# Reading a minibinder interface on a GH16 protein

The target is a GH16 domain-containing protein from Chitinophagaceae.

Target sequence: MIWTLLFFINSIVLQSDPSFAKNIPVKGYKLVWCDEFNGNILDAGNWRHRSVGRRGDAMNSPDAVSVNGNGQLIISASQKADTVYAGMISTEGIFETRYGYFECRARLTKTNGIWPAFWLQSSLNSTNGIPEINGVEIDIFEYFRQANPTHVSHSLHWGGYAETHQVYGPFYSPLAETKDGFHLFGLEWTDSSYSTFVDGKLTFTGKDLISKVKQFMILSVEVNEQVAGPLDKALLPDSFVVDYIRIYKKDQ

Starting binder sequence: MRSITIEITQLGENRFRVHVETDRGQVRTYYSPKMSEEDLLMFFSPILRAAVYALKRGEFRGNFRR

A model of the two together, with the target as the first chain:
């Protein structure tokens, strides 16, 4: 009886052991930061709620973001009366890094008109800014279901978000069907390149517009008809489910 | 009456620059990565969506800071 319990506990530990992350699609990296979303609350030592209040066609709220007791972060989109609520969290001012392999295991939303994303941003990204000095918004993935339900997109944004806003992309990576709907998304960011990965497969490599400044992470669900098309409110509530975020750096 | 100008410039084989400008002087500039002919529709479609909705509203909606 005790021996059977230890076997079950040991099996669970082995399946959730960070050592399985050694099979990342790039070599020479070690884990330096992670959030496995254990427990029942968002770790305020890792994340802050971002853009609380009106954002696009929704209200961002801390209430849209939770940790579910099963090792998963939930960012929901929901309607209460005439208001759509969504959420956004970031590591700004807490964990900022330059270069690395950034990995997210997540299940995407199924409602047209909302989009989940995992992305890197620079607090220096500004009007007339240039990538090497001011950084780049690096969209590790965005999912625009109405535009393409079988692909995620990747984009680079620089020059601020006003009159000098520039975009490289979107570039699209296919999503293969999985048994549980989860996918593995990765970005390798070096001093000379970006490489995107979906389910361990390299999908794009870019050698221009390389940010050389520390950047922070954002996880978000957003609503904006101009960006993601009309919202299908009848399908709300919906959730973006994140199993983990893991960040690796080269050994040297 | 509202209008949007879209200028598409070919930069190389299956590489484009798309400049979108509203009649109020707002701009967005997009660059395609190298991509297959099949992928070009996916590159252009969200740009056109954003342009159509900007035309309906008279401006690109709020890219404060992503």
């Amino acid at each position: 009886m005790i021996w059977t319990l230890l076997f079950f506990i040991n099996s669970i530990v082995l399946q959730s052991d960070p050592s399985f992350a050694k099979n990342i699609p790039v070599k020479g990296y070690k884990l330096v930061w992670c959030d496995e979303f254990n427990g029942n609350i968002l770790d305020a030592g890792n994340w802050r709620h971002r853009s609380v209040g009106r954002r696009g066609d929704a209200m961002n709220s801390p209430d849209a973001v939770s940790v579910n007791g099963n090792g998963q972060l939930i960012i929901s989109a929901s309607q209460k009366a005439d208001t759509v609520y969504a959420g956004m969290i970031s590591t700004e001012g807490i964990f900022e890094t330059r270069y690395g392999y950034f990995e997210c295991r997540a299940r995407l939303t199924k409602t047209n008109g909302i989009w989940p994303a995992f992305w890197l941003q620079s607090s220096l990204n500004s009007t007339n800014g240039i990538p090497e000095i001011n950084g780049v918004e690096i969209d590790i993935f965005e999912y625009f279901r109405q535009a393409n339900p079988t692909h995620v997109s990747h984009s680079l944004h620089w020059g601020g978000y006003a009159e000098t806003h520039q975009v490289y992309g979107p570039f699209y990576s296919p999503l293969a069907e999985t048994k549980d709907g989860f996918h593995l998304f990765g970005l390798e960011w070096t001093d000379s390149s970006y490489s995107t990965f979906v389910d361990g497969k390299l999908t794009f490599t870019g050698k221009d517009l390389i940010s050389k400044v520390k950047q922070f992470m954002i996880l978000s669900v957003e609503v904006n008809e101009q960006v993601a098309g009309p919202l299908d409110k009848a399908l709300l509530p919906d959730s973006f489910v994140v199993d983990y975020i893991r960040i690796y750096k080269k050994d040297q | 009456m509202r209008s949007i100008t879209i200028e598409i410039t070919q930069l190389g084989e299956n590489r484009f620059r798309v400049h979108v400008e509203t009649d109020r002087g707002q701009v967005r500039t997009y660059y395609s990565p190298k991509m297959s002919e099949e992928d070009l529709l996916m590159f252009f479609s969200p740009i056109l969506r954003a342009a159509v909705y900007a035309l309906k509203r008279g401006e690109f909606r709020g890219n404060f800071r992503r």

Every structure and every effect on binding described here comes from computational prediction, not from measurement.

## Helix 1 and the loops

What does Ala50→Met do in the binder's first helix?

Result: Predicted binding is about the same, so the starting design remains the reference, the best design so far. Ala50 only grazes target Gln226, while methionine rests against it. Elsewhere, binder Arg66 gains a backbone hydrogen bond to target Arg50, and binder Arg49 loses contact with target Gly229. The gains and the loss may cancel.

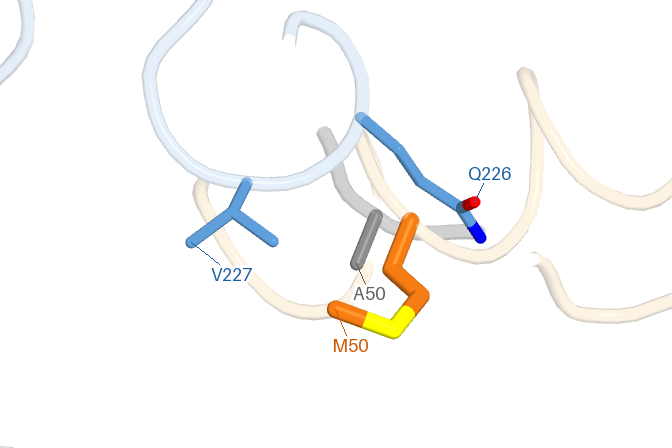
Ala50→Met beside target Gln226 and Val227, with the old side chain in gray, the new one in orange and target residues in blue. The close-ups each come from a single predicted structure, whose polar contacts are dashed; the text follows the consensus of the predictions, so the two can differ.

How does Pro33→Ile fare in the loop after the binder's third strand?

Result: The design is predicted to bind worse, and proline stays. Pro33 nestles against the target's aromatic Tyr168, Phe171 and Phe204. With isoleucine, the binder cannot be placed reliably. Both residues are nonpolar, so proline's compact ring or its restraint on the backbone may be what matters.

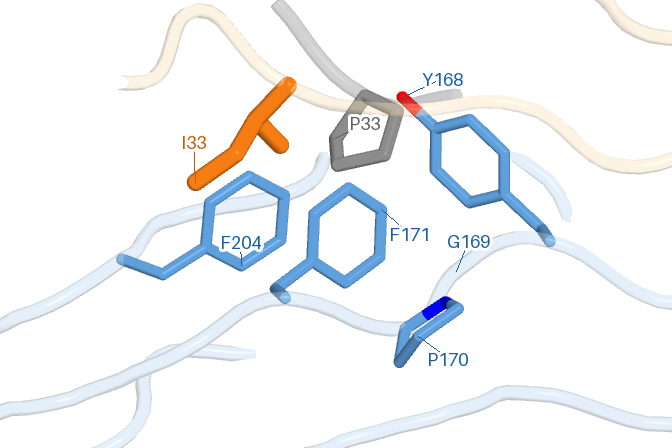
Pro33→Ile with target Tyr168, Phe171 and Phe204.

What happens with Arg66→Ser at the binder's C-terminus?

Result: The predicted effect is neutral, and the reference keeps arginine. Arg66 lies against target Trp119, Glu137 and Tyr161 and forms salt bridges with Glu137, Asp139 and Glu142. Serine retains the Tyr161 contact and makes a backbone hydrogen bond to target Arg50. The salt bridges apparently add little, perhaps because a chain end moves easily.

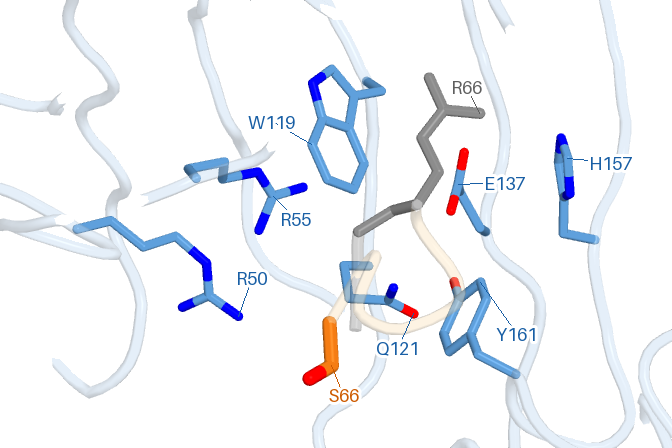
Arg66→Ser among target Arg50, Trp119, Glu137 and Tyr161.

## The paired strands

What follows from Arg28→Met in the binder's third strand?

Result: The predicted effect is positive, and this design becomes the reference. Arginine contacts target His165, whereas methionine reaches both His165 and Val167. A flexible, uncharged side chain plausibly suits the valine's nonpolar surface. Farther away, binder Tyr53 picks up target Pro230, and binder Arg49 leaves target Gly229.

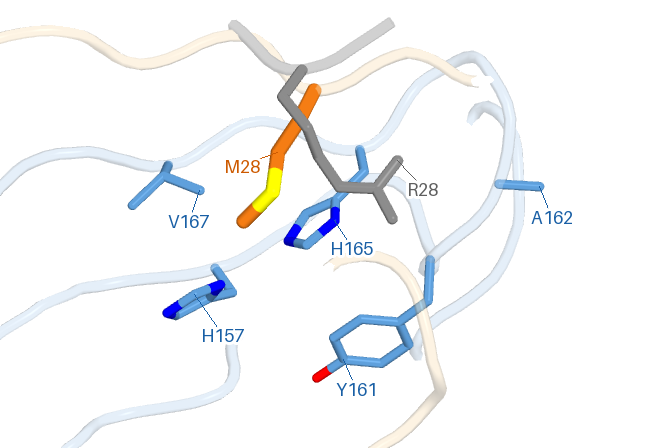
Arg28→Met near target His157, His165 and Val167.

Along the same strand, what is the effect of Tyr31→Thr?

Result: This design is predicted to bind worse and is set aside. Tyr31 pairs its backbone with target Val167 and Gly169 while lying against Trp158, Gln166 and Tyr168. Threonine preserves the backbone hydrogen bonds and the Tyr168 contact but loses Trp158 and Gln166. Although threonine generally suits strands, it seems too small to cover this surface.

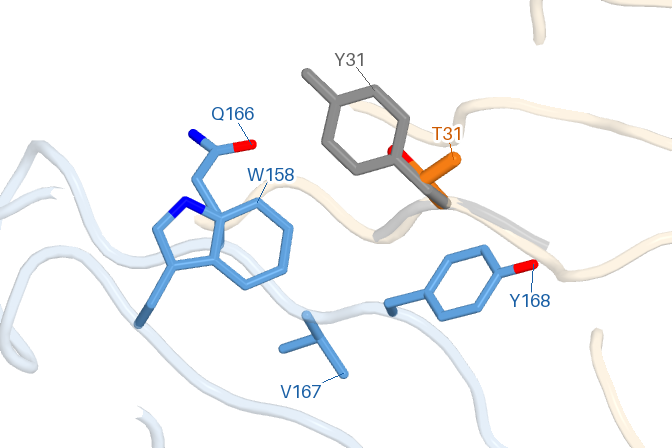
Tyr31→Thr opposite target Trp158, Gln166, Val167 and Tyr168.

## Helix 1 at position 53

How does the binder respond to Tyr53→Phe?

Result: The predicted effect is negative, so tyrosine remains. Both rings sit against target Glu225, Gln226 and Pro230, and the contacts do not explain the difference. The only group removed is the hydroxyl, which may suit these partly polar surroundings.

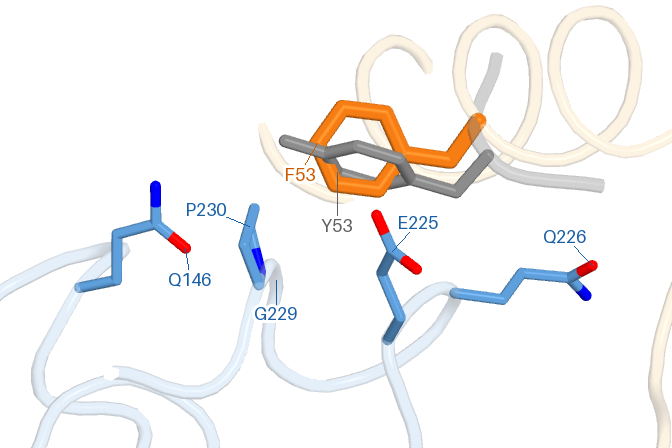
Tyr53→Phe alongside target Glu225, Gln226 and Pro230.

And what about Tyr53→Arg?

Result: Predicted binding is worse, leaving the reference unchanged. Arginine hydrogen-bonds to target Gln146 and the backbone of Glu225 and still touches Gln226, but it gives up the ring's close fit against Glu225 and Pro230. Taken with phenylalanine, this suggests that the site prefers a ring and a polar tip together.

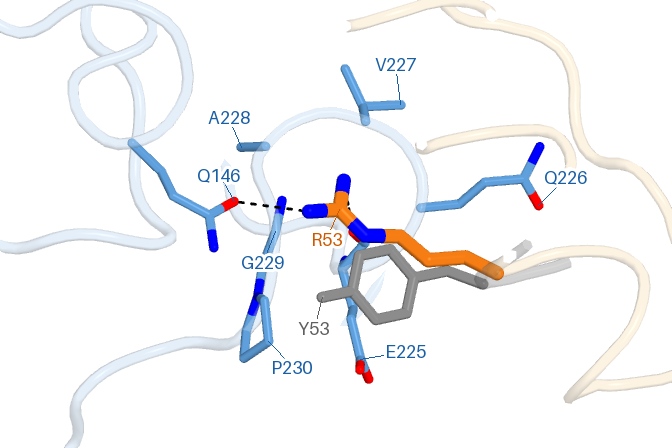
Tyr53→Arg with target Gln146, Glu225, Gln226 and Pro230.

## Strand 3 at positions 30 and 31

What does Tyr30→Lys do in the binder's third strand?

Result: The design is predicted to bind far worse, and Tyr30 is retained. Tyrosine leans on target Val167, while the lysine variant has no dependable modelled position on the target. Replacing a broad ring with a flexible, charged chain probably removes nonpolar support beside the paired strands.

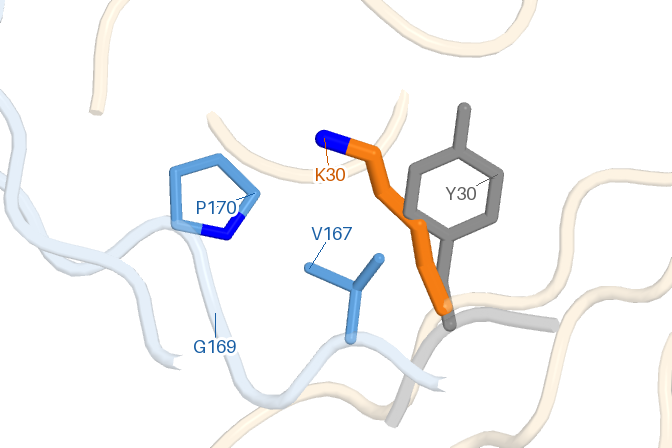
Tyr30→Lys, overlaid on the earlier design's pose, beside target Val167, Gly169 and Pro170.

One residue along, how does Tyr31→Glu fare?

Result: The predicted effect is strongly negative, and the change is dropped. Tyrosine covers target Trp158, Gln166 and Tyr168, but with glutamate no convincing complex emerges. The outcome is more severe than with threonine, possibly because glutamate both removes the ring and brings a charge to an aromatic patch.

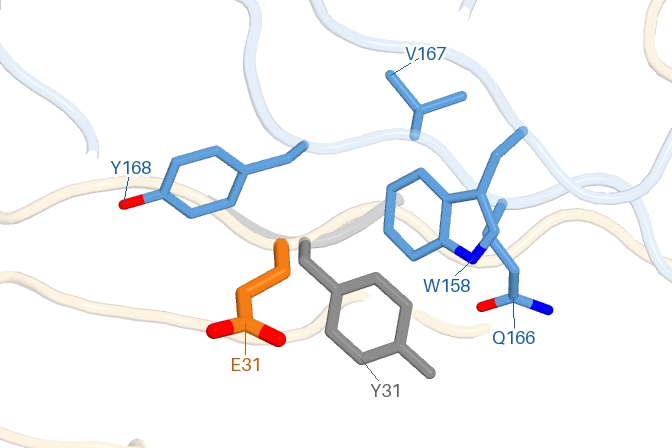
Tyr31→Glu facing target Trp158, Gln166 and Tyr168.

## Helix 1 and strand 3

What comes of Ala54→Ser in the binder's first helix?

Result: This design is predicted to bind better and takes over as the reference. Alanine and serine both just brush target Gln226, so the local contact offers no explanation. Elsewhere, binder Arg57 settles against Gln226, binder Asn63 gains a hydrogen bond to target His165, and binder Arg61 loses its salt bridge to target Asp57. The benefit may be indirect.

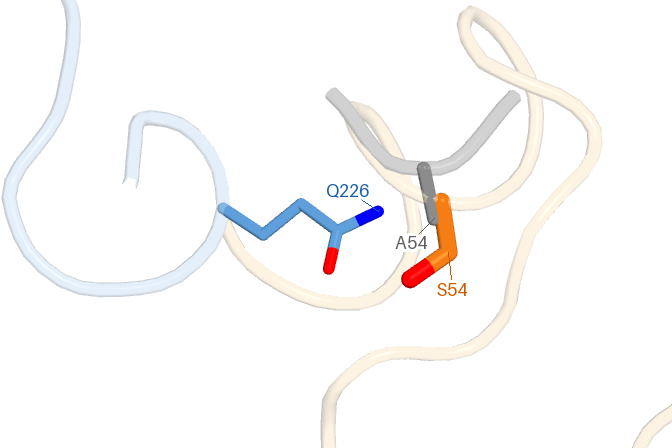
Ala54→Ser next to target Gln226.

What happens when Tyr31→Ile in the strand comes with Ala50→His in the helix?

Result: Together they have a negative predicted effect, and neither is kept. Isoleucine maintains the backbone pairing and the contact with target Tyr168, but loses Trp158 and the hydrogen bond that tyrosine makes to Gln166 in this reference. Histidine meets target Gln226 more fully than alanine does. Binder Arg61 regains its salt bridge, and binder Asn63 loses its hydrogen bond. The outcome fits the other replacements of Tyr31, though it cannot be assigned to either change alone.

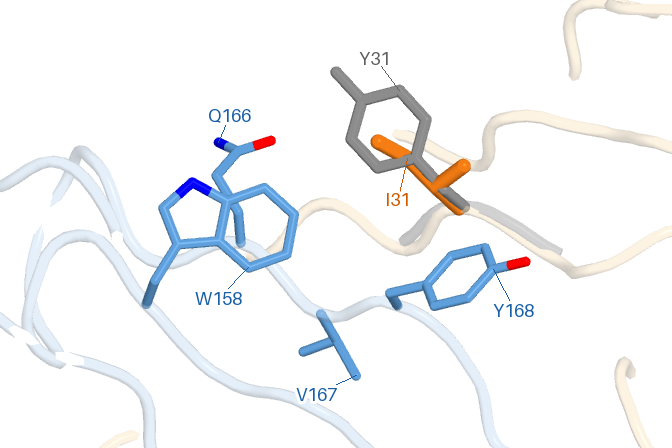
Tyr31→Ile with target Trp158, Gln166, Val167 and Tyr168.

How does Thr29→Asp play out in the binder's third strand?

Result: Predicted binding is far worse, so threonine stays. Both residues pair their backbone with target His165 and Val167, and aspartate adds contact and a hydrogen bond with Gln166. However, binder Tyr31 loses target Trp158, while binder Arg57 and Glu59 lose their respective contact and backbone hydrogen bond with target Gln226. Aspartate is generally a poor strand former and may unsettle the wider interface despite its local gain.

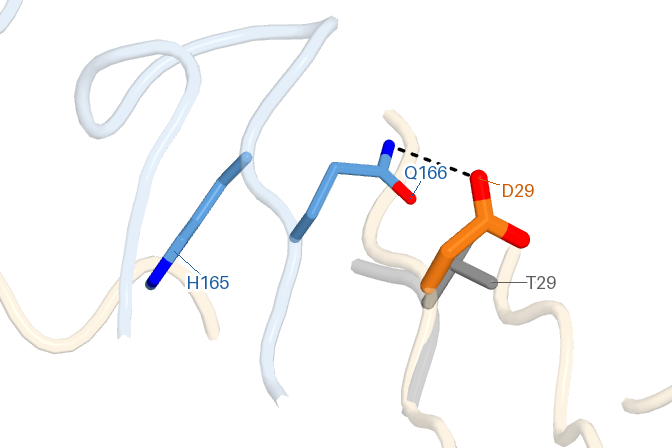
Thr29→Asp opposite target His165 and Gln166.

What does reversing a charge with Arg57→Glu do in helix 1?

Result: The design is predicted to bind much worse, and the reference holds. Binder Arg57 forms salt bridges with target Asp57 and Glu225 and rests on Gln226. The glutamate variant cannot be positioned with any certainty. Repulsion from those acidic target residues is a likely cause.

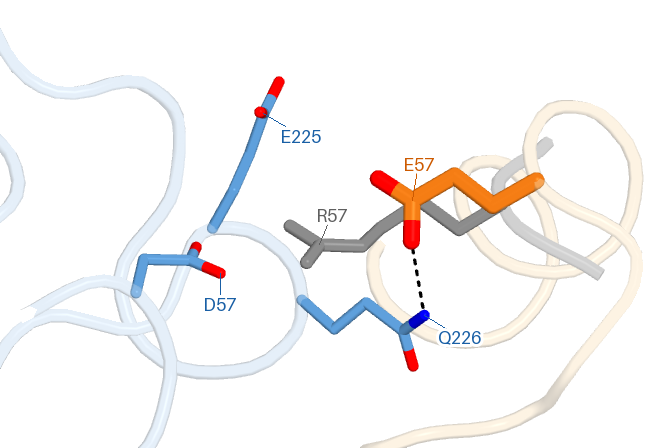
Binder Arg57→Glu near target Asp57, Glu225 and Gln226.

Back on the strand, what follows from Met28→Asp?

Result: A large negative effect is predicted, and methionine is retained. Met28 lies across target His165 and Val167, whereas aspartate yields no trustworthy bound arrangement. Methionine now outranks both a positive and a negative residue here, which points to a preference for nonpolar reach. Short, charged aspartate offers the least of that.

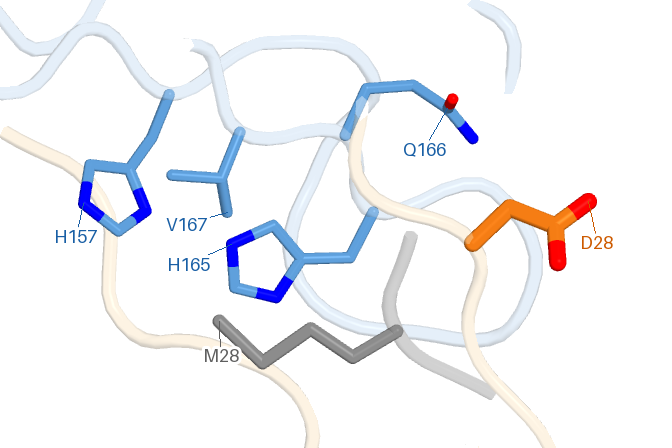
Met28→Asp, overlaid on the earlier design's pose, near target His157, His165, Gln166 and Val167.

## The helical contacts

With Met28 and Ser54 in the binder, what does Ala50→Met do?

Result: The predicted effect is positive, and Met50 joins the reference. Like alanine, methionine only skims target Gln226 here, and the one new contact is between binder Pro33 and target Gly169. That hardly explains the gain. The same change is neutral in the starting design, so its value appears to depend on the surrounding sequence.

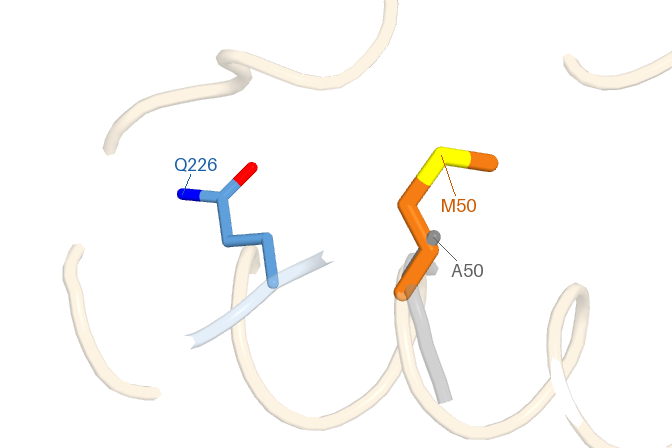
Ala50→Met beside target Gln226.

How do Phe43→Val and Arg57→Lys fare together in helix 1?

Result: The pair is predicted to bind far worse and is not carried forward. In the reference, binder Phe43 covers target Gly169 and Pro170, and binder Arg57 bridges to target Asp57 and Glu225. The variant finds no reliable placement. Valine has less surface than phenylalanine, and lysine keeps the charge without arginine's broad hydrogen-bonding group, so either or both could be responsible.

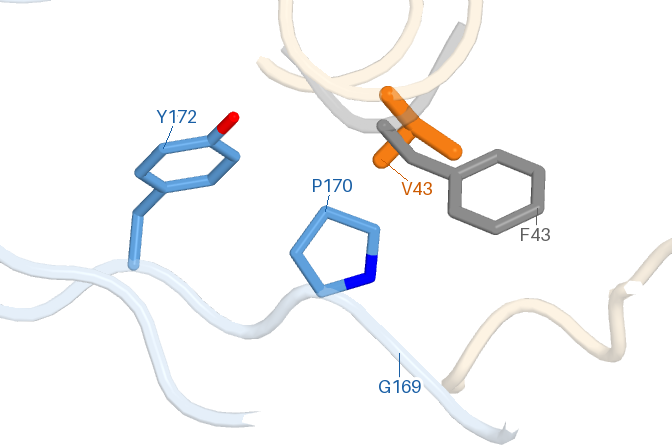
Phe43→Val with target Gly169, Pro170 and Tyr172.

What comes of pairing Pro46→Asp in helix 1 with Arg61→Trp in helix 2?

Result: The design is predicted to bind better and becomes the reference. Pro46 makes only glancing contact with target Pro170 and Tyr172, while aspartate hydrogen-bonds to Tyr172. Tryptophan stays against target Gln226 but gives up Arg61's salt bridge to target Asp57 and its hydrogen bonds to Gly56 and Gln226.

Binder Asp39 also gains contact with target Tyr172, and binder Phe43 gains a backbone hydrogen bond to it. Binder Met50 reaches target Val227, while binder Tyr53 loses target Glu225. Removing a proline may let the helix settle more closely, but the contributions of the two changes cannot be separated.

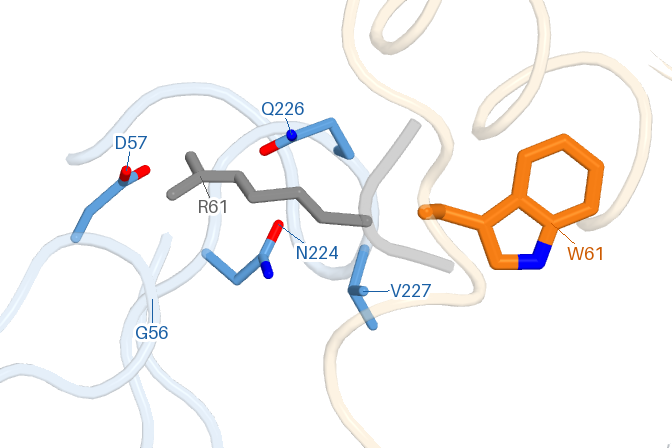
Arg61→Trp among target Gly56, Asp57, Asn224, Gln226 and Val227.

## The whole interface

The best design overall carries Arg28→Met, Pro46→Asp, Ala50→Met, Ala54→Ser and Arg61→Trp. It is predicted to bind far better than the start, and its interface is modelled with confidence.

Final binder sequence: MRSITIEITQLGENRFRVHVETDRGQVMTYYSPKMSEEDLLMFFSDILRMAVYSLKRGEFWGNFRR

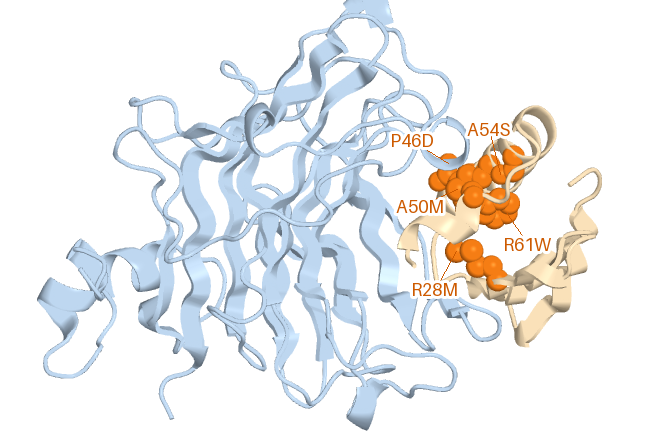
The final complex, with the target in pale blue, the binder in pale orange and side chains that differ from the start as orange spheres.

## What this target wants from a binder

The predictions favor a binder strand whose backbone, at positions 29 and 31, pairs with target His165, Val167 and Gly169. The preferred binder side chains are a long, nonpolar methionine at 28, a strand-friendly threonine at 29 and broad tyrosine rings at 30 and 31. Proline at 33 fits the target's neighboring aromatic cluster.

On the binder's first helix, they favor tyrosine at 53, with both ring and hydroxyl, a small serine at 54, and arginine at 57 facing target Asp57 and Glu225. Binder Met50 helps once Met28 and Ser54 are present. Keeping Phe43 and adopting Asp46 with Trp61 are supported only by paired changes, while the terminal Arg66 appears replaceable.

The predictions argue against charged residues at binder positions 28 to 31, smaller side chains at 31, isoleucine at 33 and an acid at 57. They also caution against judging a change by its new hydrogen bonds alone, since these can come at the expense of close-fitting contacts nearby or across the interface.